# Fitting an antibody to a mixed polar and nonpolar site on a Deinococcus protein

This site asks a binder to cover small nonpolar patches while satisfying the polar groups between them. Leucine, valine and alanine side chains lie among amides, histidines and charges of both signs, and burying a polar group costs its contact with water. The target is a glyoxalase-related protein domain-containing protein from Deinococcus, possibly just one domain of it, and the binder is an antibody Fv. All structures and binding outcomes here are computed, and none comes from an experiment.

Target sequence: MNSDPQSVRDVKARARAIHDELKRQGHADVAYGNCLHQVAVQDGYRNWHTYSAKLRADAGLSKVKRTA

Starting design: VH: EVQLVQSGAEVKKPGSSVKVSCKASGGSFRYNIINWVRQAPGQGLEWMGGILPIFRTANYAQKFQGRVTITADESTSTAYMELSSLRSEDTAVYFCARDSDDDPNVLEIWGQGTMVTVSS VL: QSVLTQPPSASGTPGLRVTISCSGSSSNIGLFPVNWYQHLPGTAPKLLIHSNSNRASGVPDRFSGSKSGTSASLAISGLQSEDEADYYCAADDLNSNEIVFGGGTKLTVL

Backbone model:
């Protein structure tokens, strides 16, 4: 099941775009996880684990407020 | 098999800078975060910052922002940490540490440490 | 000073069990896995436990970790003299956007 919030899916799409471009440039062994890290840094977070925790927390707070 | 070997001890005057190197061998350099952690005498461990070499993107602890610069050279598999405007409280052992493949917050492999003494 | 709080010292008797506590907050231990490092003075720190309770490669099973709420604990059973070291807990912290450490616990084996 896909339980990712839209905010998480959007960031993953940005990371996929970076990953695809690096592979086109000949960086055949670049890891997708490194691209997630890079998007996190672009958005002001130290790594993907930190950023995804923030995005999920914000999405959970938004859901709780709407249904409460 | 992955090893981190650091440059030798340094003695510095207050107000100067120090640049410590951390050479990786036996594994991938460009895809793992190299972190810097220090320990002042009688004190605990303190995270300073880290770099992901493939993107050359560095993050710094707020305490060191503006005084620390972390860089990486893929051609030599070496990371560097430069600390400027040195004070006596910067006397410490400086470690580099490489993250795990699964969690960037796990410091899995450590260098031997570099003693930096700032004498006033 | 340290974001995570540990007792500054602990002691134990060979063959018995000792625990070292680590207290944090909802922005660190409450959200992220806790890791533990063993530090023998004059050497590099060594990863002991990651992901709250997972032993790193080569770490004996007498070392165990656990987490409850915003607190974590390292337990050492069958205590041996070579376990005398400094022990640090660590975690990611969302508010500071940094890796945060405990102040360290000096374990003495009597």
């Amino acid at each position: 099941m896909n339980s990712d919030p839209q905010s998480v899916r959007d960031v993953k799409a940005r990371a996929r775009a970076i990953h695809d471009e690096l592979k086109r440039q000949g960086h055949a062994d670049v890891a997708y996880g490194n691209c997630l890290h890079q998007v996190a840094v672009q958005d002001g977070y130290r790594n993907w684990h930190t950023y995804s925790a923030k995005l999920r927390a914000d999405a959970g707070l938004s859901k709780v407020k709407r249904t409460a | 098999e992955v090893q981190l070997v650091q440059s030798g001890a340094e003695v510095k005057k207050p107000g100067s800078s120090v640049k410590v190197s951390c050479k990786a061998s036996g594994g991938s350099f460009r895809y793992n975060i190299i972190n810097w952690v220090r320990q002042a005498p009688g004190q605990g461990l303190e995270w300073m910052g880290g770099i992901l070499p493939i993107f050359r993107t560095a993050n710094y602890a707020q305490k060191f922002q503006g005084r620390v610069t972390i860089t990486a050279d893929e051609s030599t598999s070496t990371a560097y940490m430069e600390l400027s405007s040195l004070r006596s409280e910067d006397t410490a052992v400086y470690f580099c540490a490489r993250d795990s493949d699964d969690d960037p917050n796990v410091l899995e492999i450590w260098g031997q440490g570099t003693m930096v003494t700032v004498s006033s | 000073q340290s974001v995570l709080t540990q007792p500054p010292s602990a002691s134990g008797t060979p063959g018995l069990r000792v625990t070292i506590s680590c207290s944090g907050s909802s922005s660190n231990i409450g959200l992220f896995p806790v890791n533990w490092y063993q530090h023998l003075p004059g050497t590099a720190p060594k990863l002991l436990i990651h992901s709250n309770s997972n032993r790193a490669s080569g770490v004996p099973d007498r070392f165990s970790g656990s987490k409850s709420g915003t607190s974590a604990s390292l337990a050492i059973s069958g205590l041996q003299s070579e376990d005398e070291a400094d022990y640090y807990c660590a975690a990611d912290d969302l508010n500071s956007n940094e890796i945060v450490f405990g102040g360290g616990t000096k374990l003495t084996v009597l």

Binder residues carry VH or VL, and unprefixed residues belong to the target. Numbering runs sequentially along each chain.

In the starting model, CDR-H2 covers a largely helical surface around Leu22, Asn34, His37 and Gln38, while CDR-H1 reaches Asp29. CDR-H3 and CDR-L3 converge on the target loop carrying Arg46 and Asn47, and VL also covers Thr50, Ala53 and Lys54 in the following helix. Each trial edits the best design so far, the incumbent, and its edits carry forward only if the result is predicted to bind better.

## Trial 1: VH D103T and VL N97R

With VH D103T and VL N97R, predicted affinity decreases. VL Asn97 in CDR-L3 hydrogen-bonds to the backbone of Gly44 and Arg46. Arginine keeps the Gly44 bond and adds one to Tyr45, but loses Arg46, plausibly because a long cation fits poorly beside another. Arg46 instead forms a salt bridge with VH Asp99. In CDR-H3, threonine gives up only the marginal contact of VH Asp103 with His49. The starting design remains the incumbent.

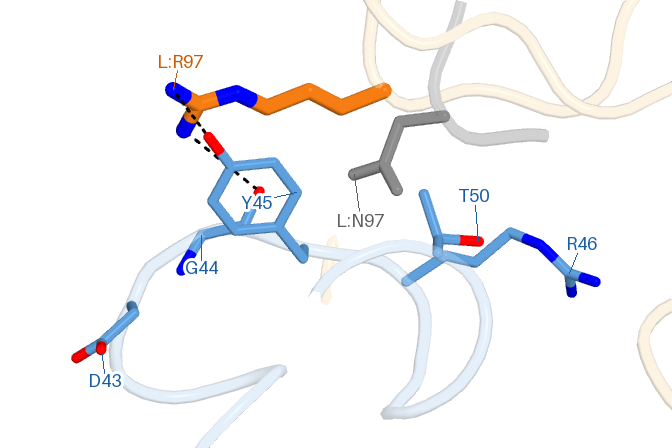
VL N97R beside Gly44, Tyr45 and Arg46, with the old side chain gray, the new one orange and target residues blue. The close-ups each come from a single predicted structure, whose polar contacts are dashed; some don't hold up in repeat predictions, and the text doesn't count them.

## Trial 2: VH P104L and VL I99L

The pair VH P104L and VL I99L is favored by the calculation. VH Pro104 in CDR-H3 rests against Asn47 and His49, whereas leucine reaches Gly33, where the lack of a side chain may leave room on the helix. VL residue 99 only grazes Arg46 in either form. Elsewhere, VH Arg30 gains a hydrogen bond to His27 and VH Ile54 meets Leu22, while VH Tyr31 loses its bonds to Asp29. The benefit may therefore come from a broader settling of the interface. Both edits carry forward.

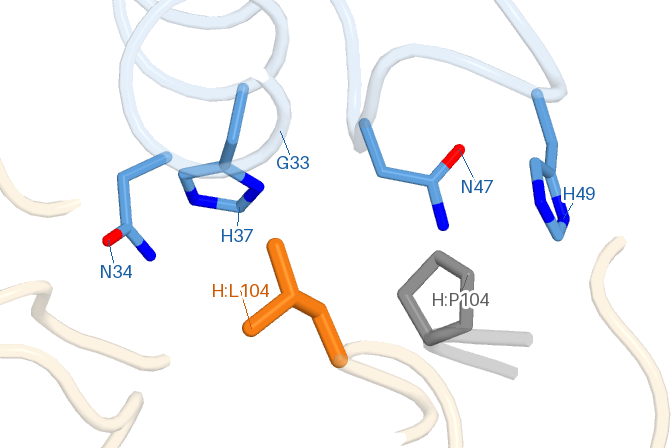
VH P104L with Gly33, His37, Asn47 and His49.

## Trial 3: VH I54M and VL F32R

After VH I54M and VL F32R, computed binding goes down. VL Phe32 in CDR-L1 spans His49, Thr50 and Ala53, but arginine retains only Ala53, suggesting that a flexible, charged chain covers this helix less well than a ring. In CDR-H2, methionine trades the Leu22 contact of VH Ile54 for Val30. Either change could contribute.

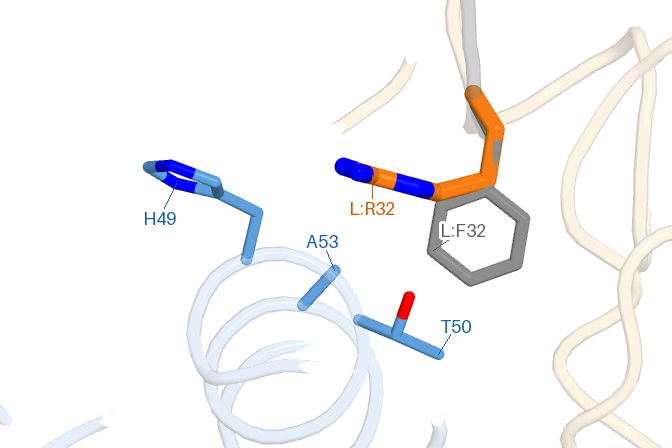
VL F32R near His49, Thr50 and Ala53, with the old binder laid onto the new pose.

## Trial 4: VL L94Y and VL L99D

Together, VL L94Y and VL L99D are predicted to destabilize the complex greatly. Both sit in CDR-L3. VL Leu94 lies against Thr50 and Lys54, and tyrosine shifts to Ala53 and Lys54. VL Asp99 gains a salt bridge with Arg46, which the leucine hardly reached. That pairing may not repay the cost of removing water from a carboxylate, although the tyrosine could also be responsible.

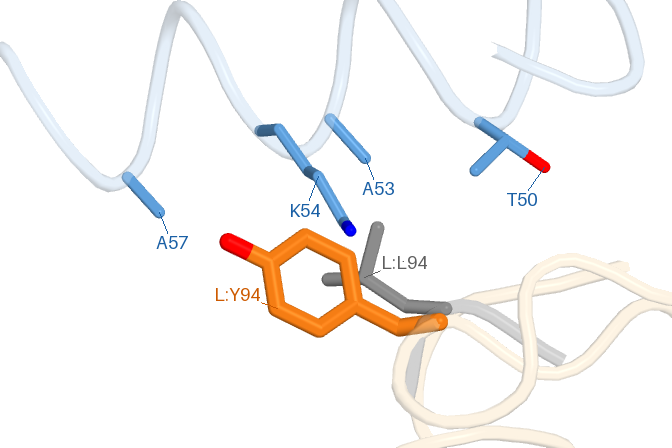
VL L94Y beside Thr50, Ala53 and Lys54.

## Trial 5: VH R30H and VL F32A

With VH R30H and VL F32A, predicted affinity decreases sharply. VH Arg30 in CDR-H1 hydrogen-bonds to His27, while the shorter histidine finds no lasting partner. Alanine likewise loses all the contacts of VL Phe32 with His49, Thr50 and Ala53. Releasing two separate parts of the site probably explains the size of the loss.

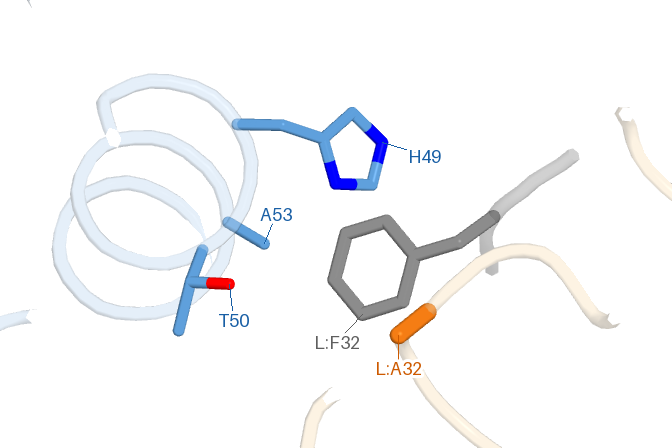
VL F32A opposite His49, Thr50 and Ala53.

## Trial 6: VH I33D and VH T57W

The variant with VH I33D and VH T57W is predicted to bind far worse. VH Ile33 in CDR-H1 gives His37 a nonpolar surface to rest on, and aspartate scarcely reaches it. VH Thr57 in CDR-H2 contacts and hydrogen-bonds to Gln38, whereas tryptophan lies over Val41 and Gln42. VH Leu52 also loses Asn34 and VH Phe55 loses Ile18, so the bulky ring may be displacing its own loop.

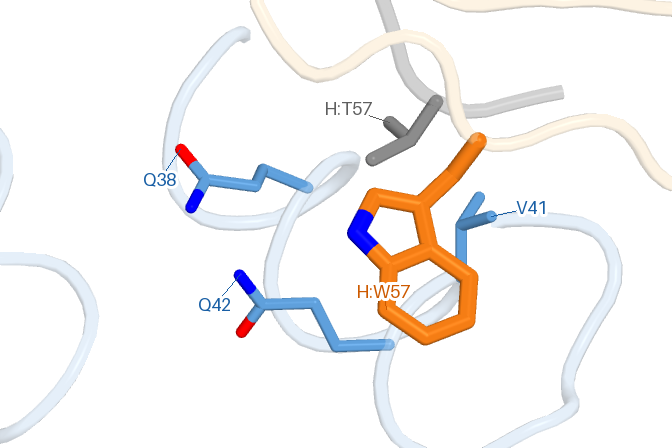
VH T57W with Gln38, Val41 and Gln42.

## Trial 7: VH L52T and VH N59A

The combination of VH L52T and VH N59A is disfavored by the calculation. In CDR-H2, threonine replaces the packing of VH Leu52 against Asn34 and His37 with a hydrogen bond to His37. Alanine gives up both the Val41 contact of VH Asn59 and its bond to the Arg46 backbone. The new polar contact apparently cannot make up for what the shorter side chains lose.

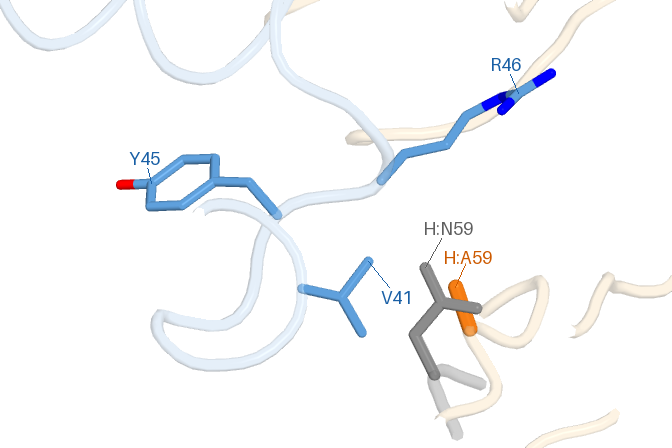
VH N59A near Val41, Tyr45 and Arg46.

## Trial 8: VH Y31S and VH N105D

VH Y31S and VH N105D leave predicted affinity about the same. Serine loses the packing of VH Tyr31 against Asp29 and Val30, but its main chain still bonds to Asn34, and VH Arg30 gains a salt bridge with Asp29. In CDR-H3, aspartate keeps the bond of VH Asn105 to Asn47 while losing His49. Gains and losses may cancel, and neither edit is kept.

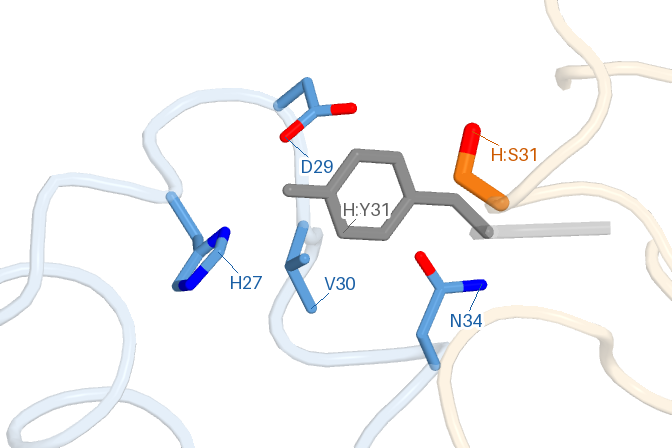
VH Y31S beside Asp29, Val30 and Asn34.

## Trial 9: VL D92H and VL N97E

With VL D92H and VL N97E, computed binding goes down steeply. In the incumbent, VL Asp92 of CDR-L3 forms a salt bridge with Arg46 and a hydrogen bond to Asn47, while VL Asn97 bonds to the Gly44 and Arg46 backbone. The variant cannot be placed reliably, so its contacts are unknown. Chemically, histidine removes the negative charge at one position and glutamate removes the amide donor at the other, either of which could loosen the hold on this loop.

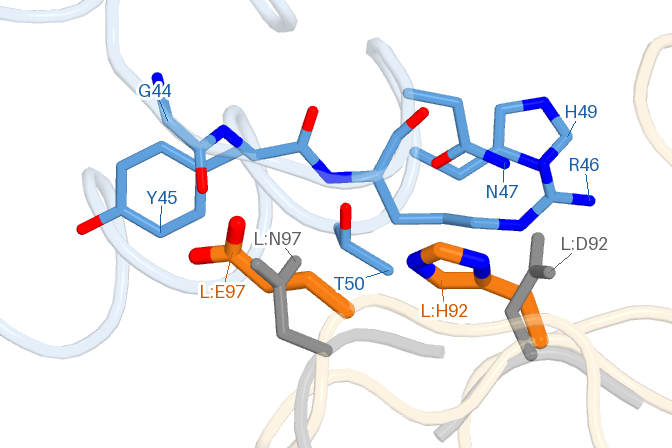
VL N97E and VL D92H around Gly44, Arg46 and Asn47, with the variant laid onto the earlier design's pose.

## Trial 10: VH I33Q and VH N105L

Introducing VH I33Q and VH N105L is predicted to destabilize the complex. Glutamine leaves the His37 contact of VH Ile33 and only brushes Arg46. VH Leu105 lies against His37 and Asn47, but cannot reproduce the asparagine's hydrogen bonds to Asn47 and His49. Covering polar groups without pairing them may be part of the cost.

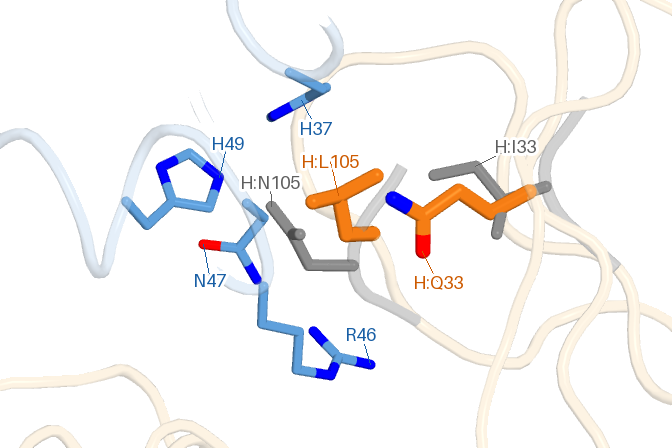
VH N105L and VH I33Q with His37, Arg46, Asn47 and His49.

## Trial 11: VH N59G and VL D93E

The pair VH N59G and VL D93E is strongly disfavored by the calculation. Glycine removes the contacts of VH Asn59 with Val41 and the Arg46 backbone. Other CDR-H2 residues lose packing against Leu22, Asn34 and Gln38, consistent with a loosened loop. VL residue 93 in CDR-L3 has no persistent target contact before or after, though an indirect effect remains possible.

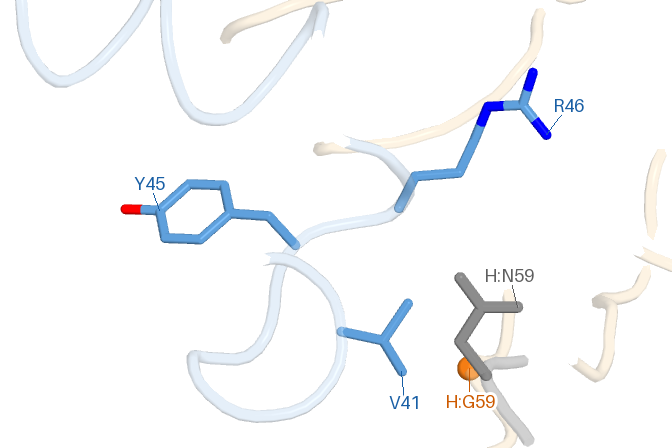
VH N59G near Val41, Tyr45 and Arg46.

## Trial 12: VH Y31M and VH F55L

With VH Y31M and VH F55L, the design is predicted to bind worse. VH Phe55 in CDR-H2 spans Ile18, Leu22, Asn34 and Gln38. Leucine sits instead against Gln38, Val41 and Gln42, and the binder's pose shifts. VH Met31 touches Val30 and Asn34, but lacks the tyrosine's Asp29 contact and main-chain bond to Asn34. The phenyl ring may help fix the binder's position, although this pair does not isolate it.

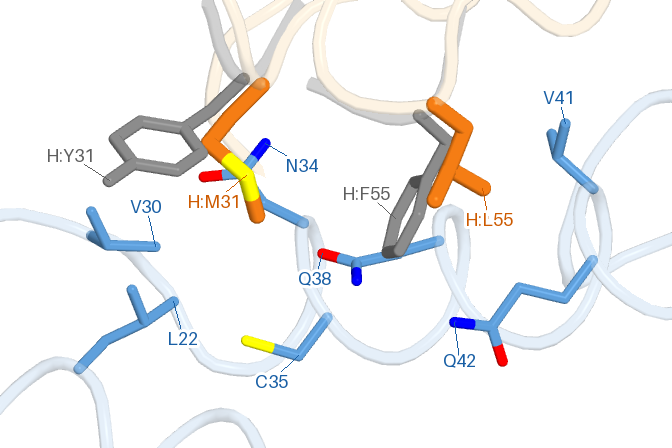
VH F55L and VH Y31M near Leu22, Val30, Asn34 and Gln38, with the old binder laid onto the new pose.

## Trial 13: VH L104Q and VL L94R

Following VH L104Q and VL L94R, predicted affinity decreases. Glutamine only skims Gly33, Asn34 and His37, where VH Leu104 rested on Gly33. Arginine leaves the Thr50 and Lys54 contacts of VL Leu94 for Ala53, perhaps repelled by the lysine. Both edits replace nonpolar packing with polar groups that find no hydrogen-bond partner on the target.

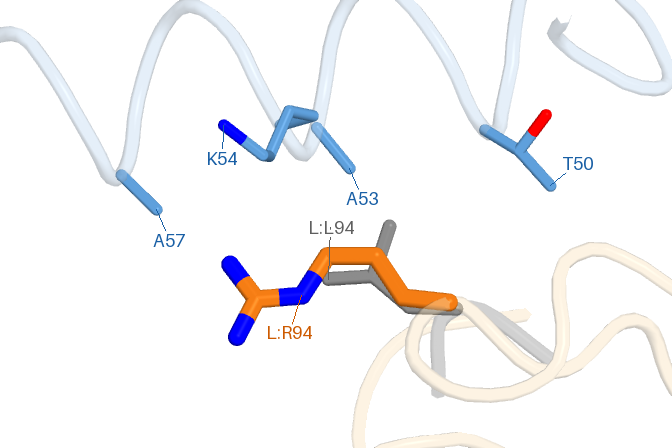
VL L94R beside Thr50, Ala53 and Lys54.

## Trial 14: VL L94F and VL E98F

VL L94F and VL E98F send computed binding down by a large margin. Phenylalanine at VL 94 keeps Lys54 and reaches Ala57, but loses Thr50, as tyrosine and arginine do. Also in CDR-L3, VL Glu98 lies at the fringe of Arg46, while its replacement has no lasting target contact. Removing a negative charge near that arginine may add to the penalty.

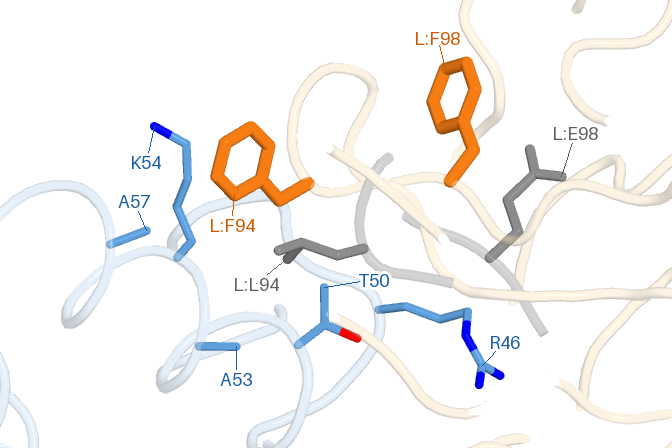
VL L94F and VL E98F with Arg46, Thr50, Lys54 and Ala57.

## Trial 15: VH D99S and VH N105D

With VH D99S and VH N105D, predicted affinity increases. VH Asp105 keeps the hydrogen bond to Asn47 and lies against Asn47 and His49, though the asparagine's bond to His49 is gone. VH Leu104 moves from Gly33 to His37, and VL Asp92 adds packing against Arg46. VH residue 99 makes no persistent target contact in either form, so contacts do not explain its role.

N105D also appears in trial 8, with a different partner edit and no net gain. Removing VH Asp99 may help the already acidic CDR-H3 accept a new charge, or Y31S may mask a benefit in that trial. Both edits join the incumbent.

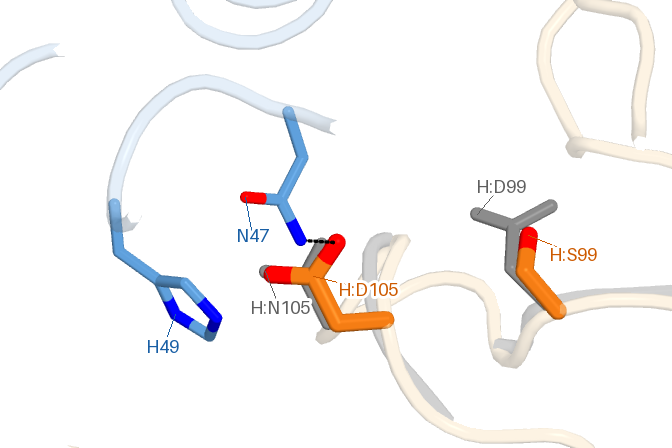
VH N105D and VH D99S with Asn47 and His49.

## Trial 16: VH L104N and VL F32Y

The variant carrying VH L104N and VL F32Y is predicted to bind much worse. Asparagine exchanges the leucine's packing against His37 for hydrogen bonds to His37 and Asn47, plus a main-chain bond to Arg46. Meanwhile, VH Asp105 loses Asn47 and VH Arg30 loses His27, so the new bonds may come at the expense of existing ones. VL Tyr32 covers the same residues as phenylalanine, and any cost of its hydroxyl is not evident from the contacts. The incumbent stands.

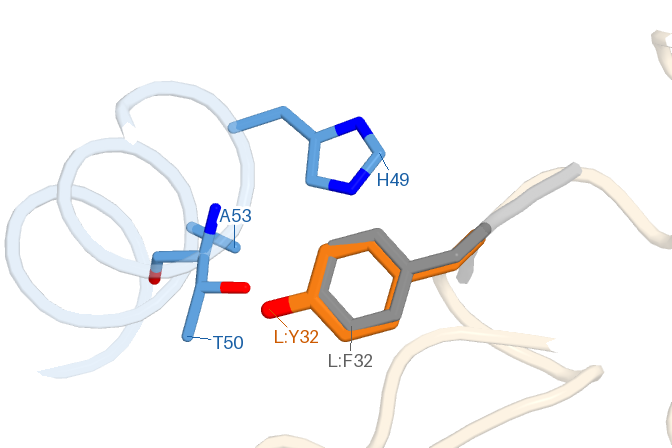
VL F32Y against His49, Thr50 and Ala53.

## The resulting design

The best design is that of trial 15, which carries VH D99S, VH P104L, VH N105D and VL I99L. It is predicted to bind far better than the start, and its interface is modelled with confidence.

Final design: VH: EVQLVQSGAEVKKPGSSVKVSCKASGGSFRYNIINWVRQAPGQGLEWMGGILPIFRTANYAQKFQGRVTITADESTSTAYMELSSLRSEDTAVYFCARSSDDDLDVLEIWGQGTMVTVSS VL: QSVLTQPPSASGTPGLRVTISCSGSSSNIGLFPVNWYQHLPGTAPKLLIHSNSNRASGVPDRFSGSKSGTSASLAISGLQSEDEADYYCAADDLNSNELVFGGGTKLTVL

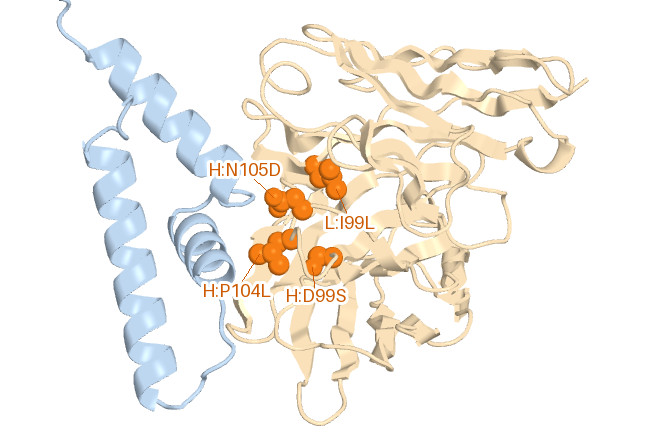
The whole final complex, with the target pale blue, the binder pale orange and side chains that differ from the start as orange spheres.

## What this target wants from a binder

Because every trial pairs two edits, preferences at single positions are inferences. On the helices, the predictions favor nonpolar side chains of matching shape. VH Phe55 covers the patch around Ile18 and Leu22, while VH Ile33, VH Leu52 and VH Leu104 surround His37. VL Phe32 and VL Leu94 cover the stretch from His49 to Lys54.

On the loop from Gly44 to Asn47, they favor short polar side chains: VL Asp92 for the Arg46 charge, VL Asn97 and VH Asn59 for the backbone, and VH Asp105, accompanied by VH Ser99, for Asn47. Elsewhere, VH Thr57 bonds to Gln38 and VH Arg30 to His27.

The calculations argue against variants that shrink VH 59, put aromatic or positive residues at VL 94, place long charged chains at VL 97, or make VH 33 or VH 104 polar. A new hydrogen bond or salt bridge is no assurance of better predicted binding here, particularly when established packing is lost along with it.